The target is a DUF1330 domain-containing protein from a Flavobacteriales bacterium.

Target sequence: MKAFGIFDVLSIHDEEGMARYREQVVPVVERFGGRYVAVGGPLEPVEGAERPTFPVIIEFPDMDCARAWYGSAEYAELKDLRHRSAHTQAYFLQAII

Starting binder sequence: DEDEDEDEGEDRYRRNAKSHARMIRIMMKLLAKKVKKAGNPELLKAFKKVSKEIDKLLKGFAKDGDIDFVGLAEQLIFLFLAELRRAADDDDDD

Predicted starting complex, target first:
């Protein structure tokens, strides 16, 4: 069953750091079978008071691939760079198909 | 009664979009270096076209405040990164 990495970029305080992250991260995600399916929008809020700020959705072949990417040595430096550059929230979500 | 506070929420979204717009311009500088290093005329042509469209979108954001222009600019960068990877595939043929 596929899995989704659901990220929201809540704020950026080091735009250069985030630019370097974004420029480098896609091949690392793809190495673990990941595929970006949404990056920031366009975003149309349809109900509720709370809204995503800048959502990013990554599809993985399964939960194991998502975990392997997130915990990998290859991602570790980029993960640290993102944490120093921006405030984000993230979780993995299991697909039903 | 408190309906007019919705402008405050939009201000937070616009501030974040401004940060993303600045990040996008930095990304374009980094991508320009990669395109120059690649030495591929077709890739350079594609990059110039996407740069023009991104500049249009970010100017539209600055003029109108429409956050969707920033999201569309990110989509163009993502699609261009896919073209950059395809150009690298020609080197993998060996």
């Amino acid at each position: 069953m596929k899995a989704f990495g659901i990220f929201d970029v809540l704020s950026i305080h080091d735009e250069e750091g985030m630019a370097r992250y974004r420029e480098q991260v896609v091949p690392v995600v793809e190495r673990f079978g990941g595929r970006y399916v949404a990056v920031g929008g366009p975003l149309e809020p349809v109900e509720g008071a709370e809204r995503p700020t800048f959502p990013v959705i990554i599809e993985f072949p399964d939960m194991d691939c998502a975990r392997a990417w997130y915990g990998s040595a290859e991602y570790a430096e980029l993960k640290d760079l993102r944490h120093r550059s921006a405030h984000t929230q993230a979780y993995f979500l299991q697909a039903i198909i | 009664d408190e309906d007019e506070d919705e402008d405050e929420g939009e201000d937070r979204y616009r501030r974040n979009a401004k940060s993303h717009a600045r990040m996008i311009r930095i990304m374009m500088k980094l991508l320009a270096k990669k395109v120059k290093k690649a030495g591929n005329p077709e890739l350079l042509k594609a990059f110039k076209k996407v740069s023009k469209e991104i500049d249009k979108l970010l100017k539209g954001f600055a003029k109108d405040g429409d956050i969707d222009f920033v999201g569309l600019a990110e989509q163009l960068i993502f699609l261009f990164l896919a073209e950059l990877r395809r150009a690298a595939d020609d080197d993998d043929d060996d």

Every structure and outcome here was computed by comparing predicted complexes, and none was measured.

Carrying L30Y, the binder was predicted to be about as strong as the starting design. Leu30, on the binder's first helix, had rested against the target's Ala19 and Arg20. Tyrosine kept Arg20, traded Ala19 for Glu23 and hydrogen-bonded to Glu16. The exchange apparently came out even, and leucine stayed.

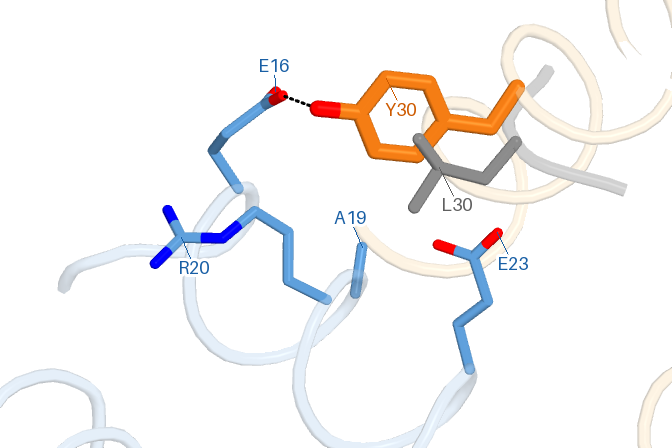
L30Y near the target's Glu16, Ala19, Arg20 and Glu23, with the old side chain in gray, the new one in orange and target residues in blue. Only one of the repeated predictions is pictured each time, with dashes for its possible hydrogen bonds; the text follows the consensus of the predictions, so the two can differ.

The L30R mutant was thought to leave the binder better able to bind. Arginine also gave up the target's Ala19 and kept Arg20, but it formed a salt bridge with Glu23. A positive charge probably suited this acidic stretch of helix better than a neutral side chain did. This became the working design.

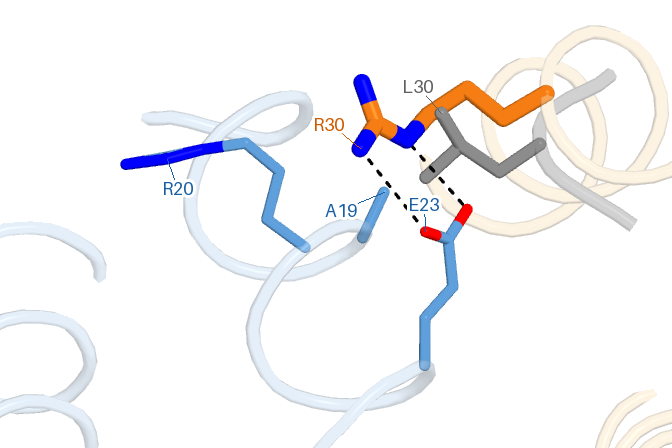
L30R beside the target's Ala19, Arg20 and Glu23.

Next came F78Y, and the mutant and the working design were expected to bind about equally. On the binder's third helix, Phe78 lay against the target's Val26 and Tyr36. Tyrosine touched the same pair, and its hydroxyl found no hydrogen-bonding partner on the target, so the change was not kept.

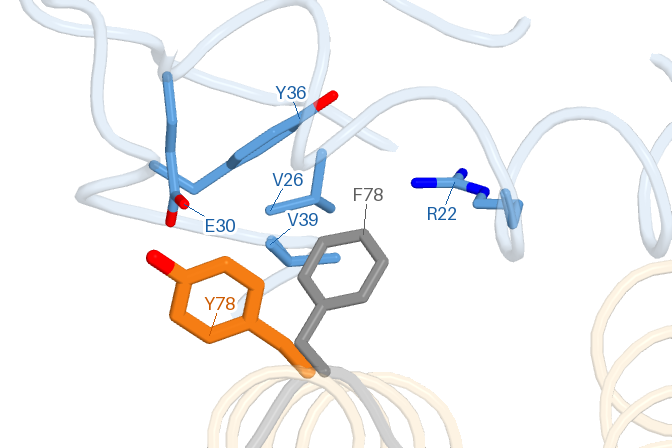
F78Y with the target's Arg22, Val26, Glu30, Tyr36 and Val39.

Under H20W/M23Q/R30N/F78V, the predicted affinity fell steeply. Tryptophan kept His20's contacts with the target's Val9, Ile12 and Phe54 and also reached Met18, Arg22 and Val39. However, the binder's Gln23 lost the target's Ala19, Asn30 had only a hydrogen bond to Glu23 where arginine had made a salt bridge, and the small Val78 fell short of Tyr36. The binder's Lys34 also lost its salt bridge to that glutamate. The mutant was dropped, though this comparison could not assign the loss to any one change.

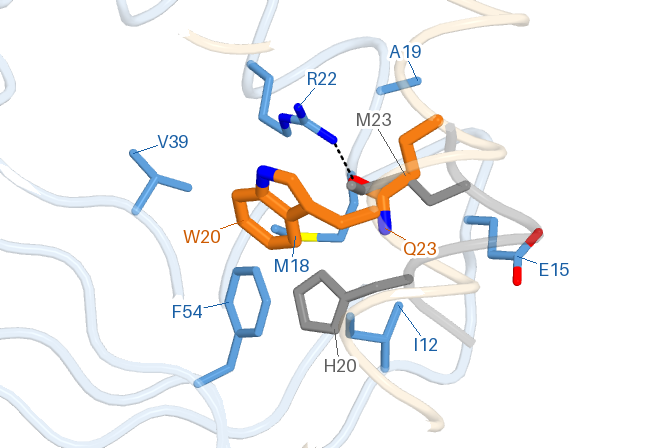
H20W and M23Q among the target's Ile12, Met18, Ala19, Arg22 and Phe54.

With R30Y/K34Q/E74A/R85Q, the binder was probably weaker than the working design. Each change removed a salt bridge: the binder's Arg30 and Lys34 had paired with the target's Glu23, Glu74 with its Arg22, and Arg85 with its Glu30. The neutral replacements all still touched the target, and Gln34 hydrogen-bonded to Glu23. The charge pairs seemed to matter collectively, and all four original residues stayed.

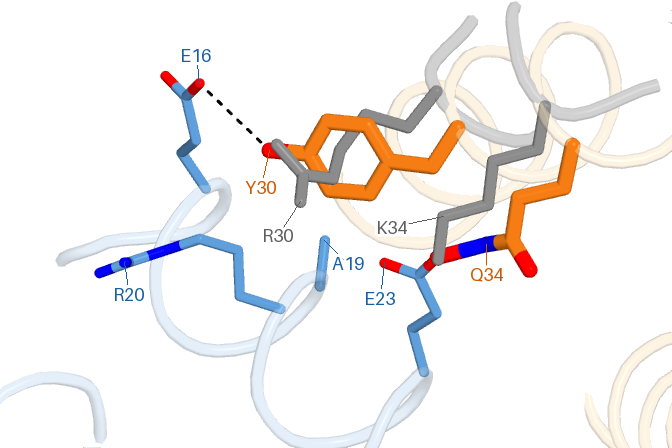
R30Y and K34Q facing the target's Glu16, Ala19, Arg20 and Glu23.

On its own, M23Q was thought to leave the binder far less able to bind. Met23, on the first helix, had nestled among the target's Glu15, Met18, Ala19 and Arg22. Glutamine lost Ala19 and hydrogen-bonded to Arg22 instead of packing against it. The likely problem was a polar amide in a spot that favored a greasy side chain, a cost the new bond could not repay. This change might have accounted for much of the earlier loss with H20W/M23Q/R30N/F78V, and it was discarded.

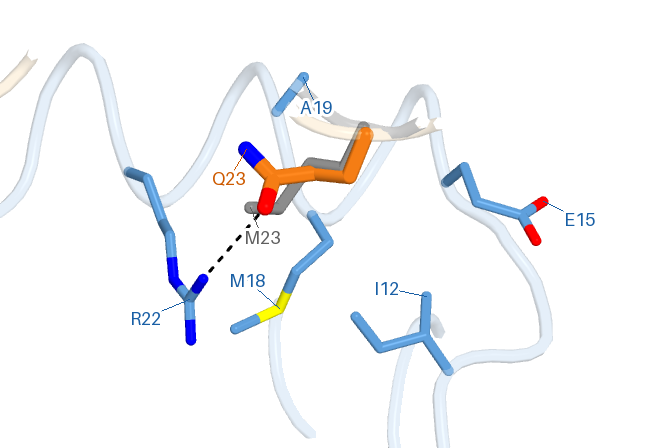
M23Q surrounded by the target's Ile12, Glu15, Met18, Ala19 and Arg22.

Set side by side, the R85W mutant and the working design were predicted to bind much the same. Tryptophan on the third helix kept arginine's contact with the target's Pro27 but lost the salt bridge to Glu30. Either that pair contributed little, or the broad ring made up for it. Arginine was retained.

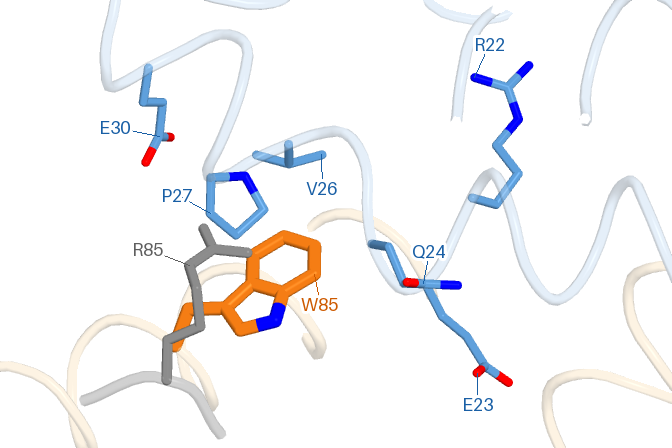
R85W near the target's Val26, Pro27 and Glu30.

With F78M, the computed affinity rose. Phenylalanine had touched the target's Val26 and Tyr36, whereas methionine left Val26, held on to Tyr36 and reached Arg22 and Val39. A flexible hydrophobic chain may have followed this surface more closely than a rigid ring could in this version of the binder. Met78 joined Arg30 in the working design.

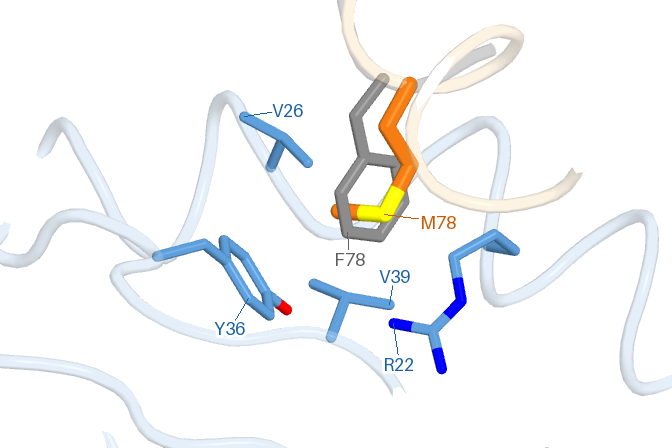
F78M against the target's Arg22, Val26, Tyr36 and Val39.

Bearing D68N, the binder was probably no stronger or weaker than before. On the third helix, aspartate and asparagine both leaned on the target's Pro42 and hydrogen-bonded to the backbone of Leu43. The negative charge seemed unnecessary for that arrangement, but removing it gained nothing, so Asp68 stayed.

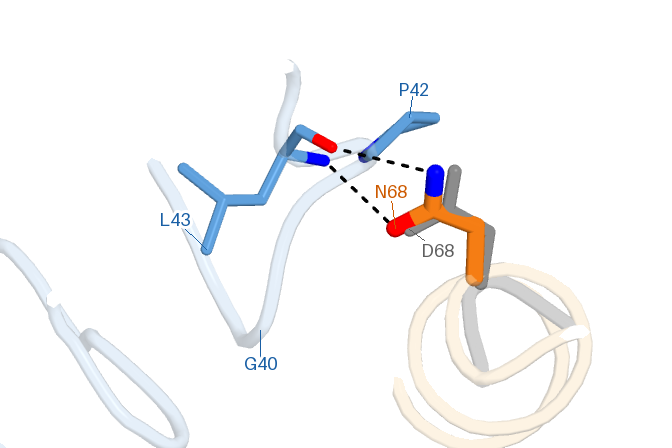
D68N beside the target's Gly40, Pro42 and Leu43.

The Q75A mutant was expected to be about as capable of binding as the working design. Gln75, also on the third helix, had hydrogen-bonded to the target's backbone at Val39 and Gly41, while alanine only grazed Val39. Those bonds may have been worth little more than the ones the same groups could make with water. The change was not adopted.

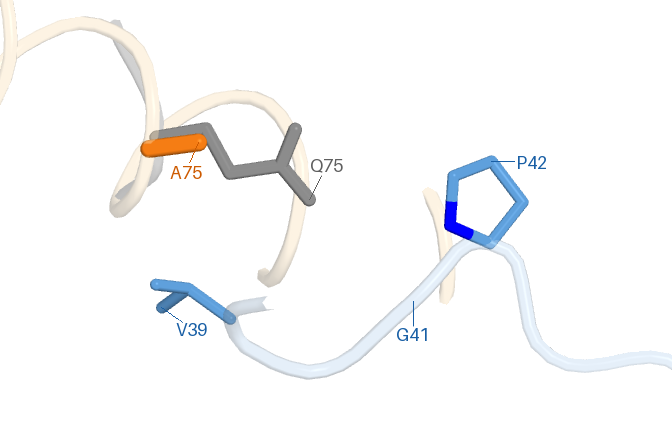
Q75A with the target's Val39, Gly41 and Pro42.

For E74D against the working design, the prediction was a tie. Although shorter by one carbon, aspartate preserved the salt bridge to the target's Arg22 and the packing against Val39 and Phe54. The binder's Ser19 and Arg22 each lost a contact elsewhere, at no evident cost. Either acid appeared to serve, and glutamate remained.

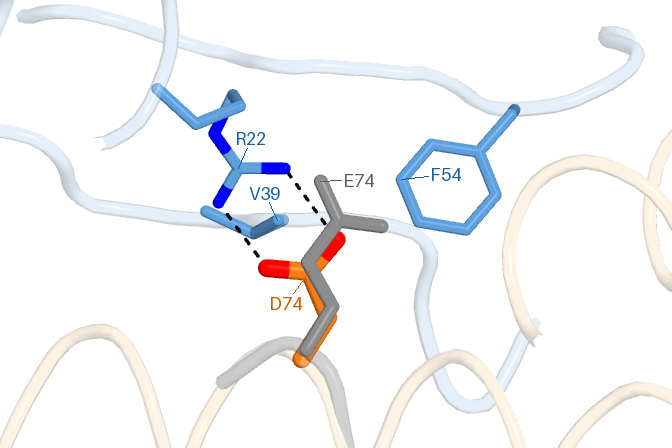
E74D next to the target's Arg22, Val39 and Phe54.

Under G9R/M23F/I67V/M78F, the modelled affinity moved upward. Where the binder's Gly9 had made no lasting contact, arginine lay against the target's Ala49 and hydrogen-bonded to its backbone. Phe23 kept methionine's contacts with the target's Glu15, Met18 and Ala19 and added Ile12 and Arg22. Val67 merely brushed the target's Arg51, and the restored Phe78 touched its Val26, Tyr36 and Val39.

The early part of the first helix also changed partners. The binder's Arg12 and Tyr13 picked up the target's Glu50 through a salt bridge and a hydrogen bond, while Tyr13 and Asn16 let go of its Thr53. Fuller packing around Phe23 and a new hold on the target's loop were both plausible contributors, but no change was isolated. All four entered the working design, undoing the earlier F78M.

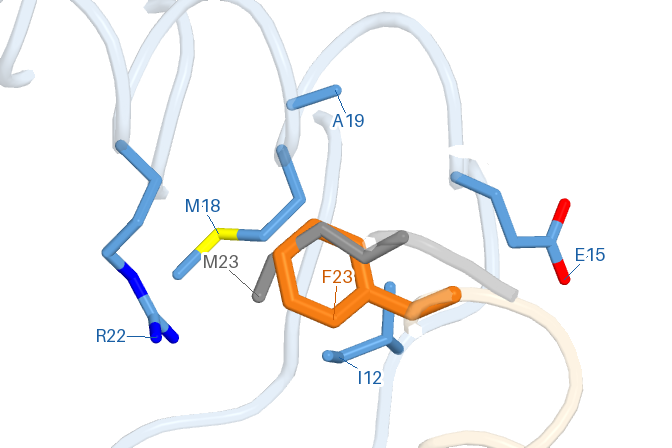
M23F among the target's Ile12, Glu15, Met18, Ala19 and Arg22.

Carrying M27A, the binder probably matched the working design in strength. By then Met27, on the first helix, touched only the target's Ala19, and alanine was left just within reach of it. The binder's Lys34 regained its salt bridge with the target's Glu23, while Phe23 and Arg30 each lost some packing. Methionine seemed to contribute little in this setting, but it stayed.

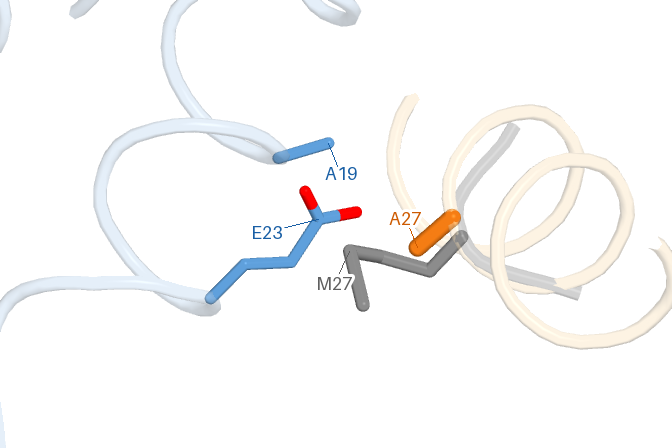
M27A opposite the target's Ala19 and Glu23.

The F23R/I26L/R30H/D68M mutant was predicted to be much less able to bind. The binder's Arg23 lost the target's Ile12 and Glu15 and brought a positive charge close to its Arg22. Leu26 touched the target's Glu15 and Glu16, as isoleucine had. His30 replaced salt bridges to Glu16 and Glu23 with hydrogen bonds, and Met68 rested on Pro42, giving up the salt bridge that Asp68 had by then formed with the target's Arg51. The binder's Arg12 and Tyr13 also released Glu50.

Charge repulsion at position 23 was a natural suspect, given how poorly polar glutamine had fared there, but the lost salt bridges could also have contributed. None of these changes was kept.

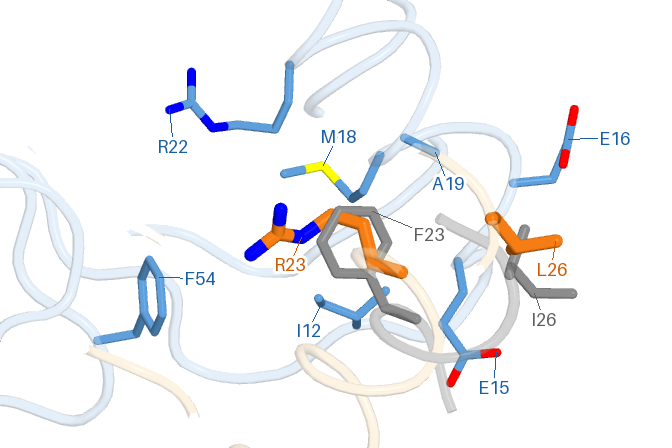
F23R and I26L near the target's Ile12, Glu15, Glu16, Met18 and Arg22.

Comparing K29R with the working design, the two were expected to bind about equally well. Lys29, on the first helix, had no consistent partner on the target, and arginine formed a salt bridge with Glu16. That glutamate was already paired with the binder's Arg30, which may explain why another positive charge added so little. Lysine stayed.

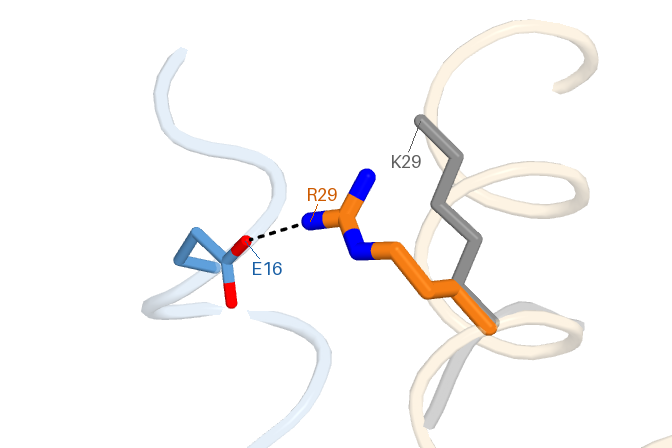
K29R beside the target's Glu16.

Under H20S/V67D/D68I/Q75F, the predicted affinity dropped sharply. The mutant could not be placed on the target with confidence, so only the old contacts offered clues. The binder's His20 had hydrogen-bonded to the target's backbone at Val9 and Leu10 and packed against Val9, Ile12 and Phe54, a space that serine was probably too small to fill. Isoleucine could not reproduce Asp68's salt bridge to the target's Arg51, nor phenylalanine the hydrogen bonds of Gln75, and Asp67 introduced a charge where valine had scarcely met the target. The cause remained unresolved, and the mutant was set aside.

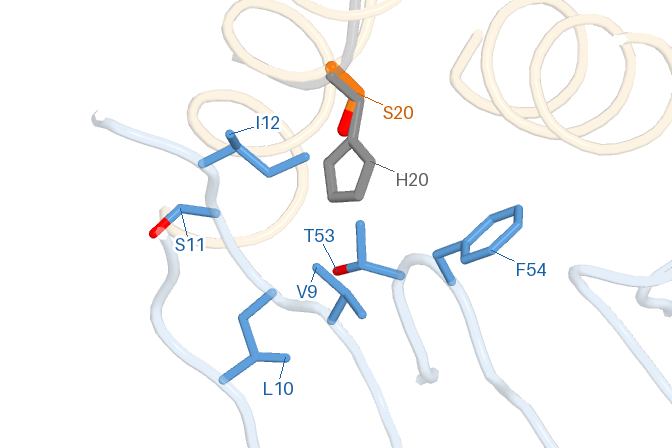
H20S laid onto the earlier design's pose, with the target's Val9, Leu10, Ile12 and Phe54.

The best design overall was therefore the one reached with G9R/M23F/I67V/M78F, which differed from the start by G9R/M23F/L30R/I67V. It had a confidently modelled interface and was predicted to bind far better than the starting binder.

Final binder sequence: DEDEDEDEREDRYRRNAKSHARFIRIMMKRLAKKVKKAGNPELLKAFKKVSKEIDKLLKGFAKDGDVDFVGLAEQLIFLFLAELRRAADDDDDD

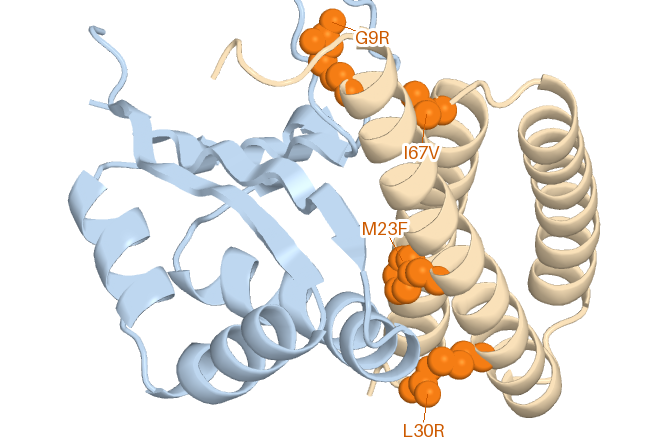
The whole final complex, with the target in pale blue, the binder in pale orange and side chains that differ from the start as orange spheres.

For this target, the predictions favored a binder with hydrophobic packing at position 23 and a positive charge at position 30. Methionine or phenylalanine suited position 23, against the target's Met18 and Ala19, while glutamine was very costly and arginine appeared only in a much weaker mutant. At position 30, arginine did better than leucine or tyrosine, probably by pairing with the target's Glu23. Position 78 did well with a large hydrophobic side chain against the target's Tyr36 and Val39, with methionine ahead in a direct comparison and phenylalanine present in the best combination.

The favored design also had His20 against the target's Val9, Ile12 and Phe54, an acid at position 74 facing its Arg22, and Arg9, Arg12 and Tyr13 along its loop from Ala49 to Arg51, although their separate contributions were not established. Binder positions 27, 29, 68, 75 and 85 each tolerated the single change tried. Above all, the predictions argued against putting a polar side chain at position 23 or stripping away several salt bridges at once.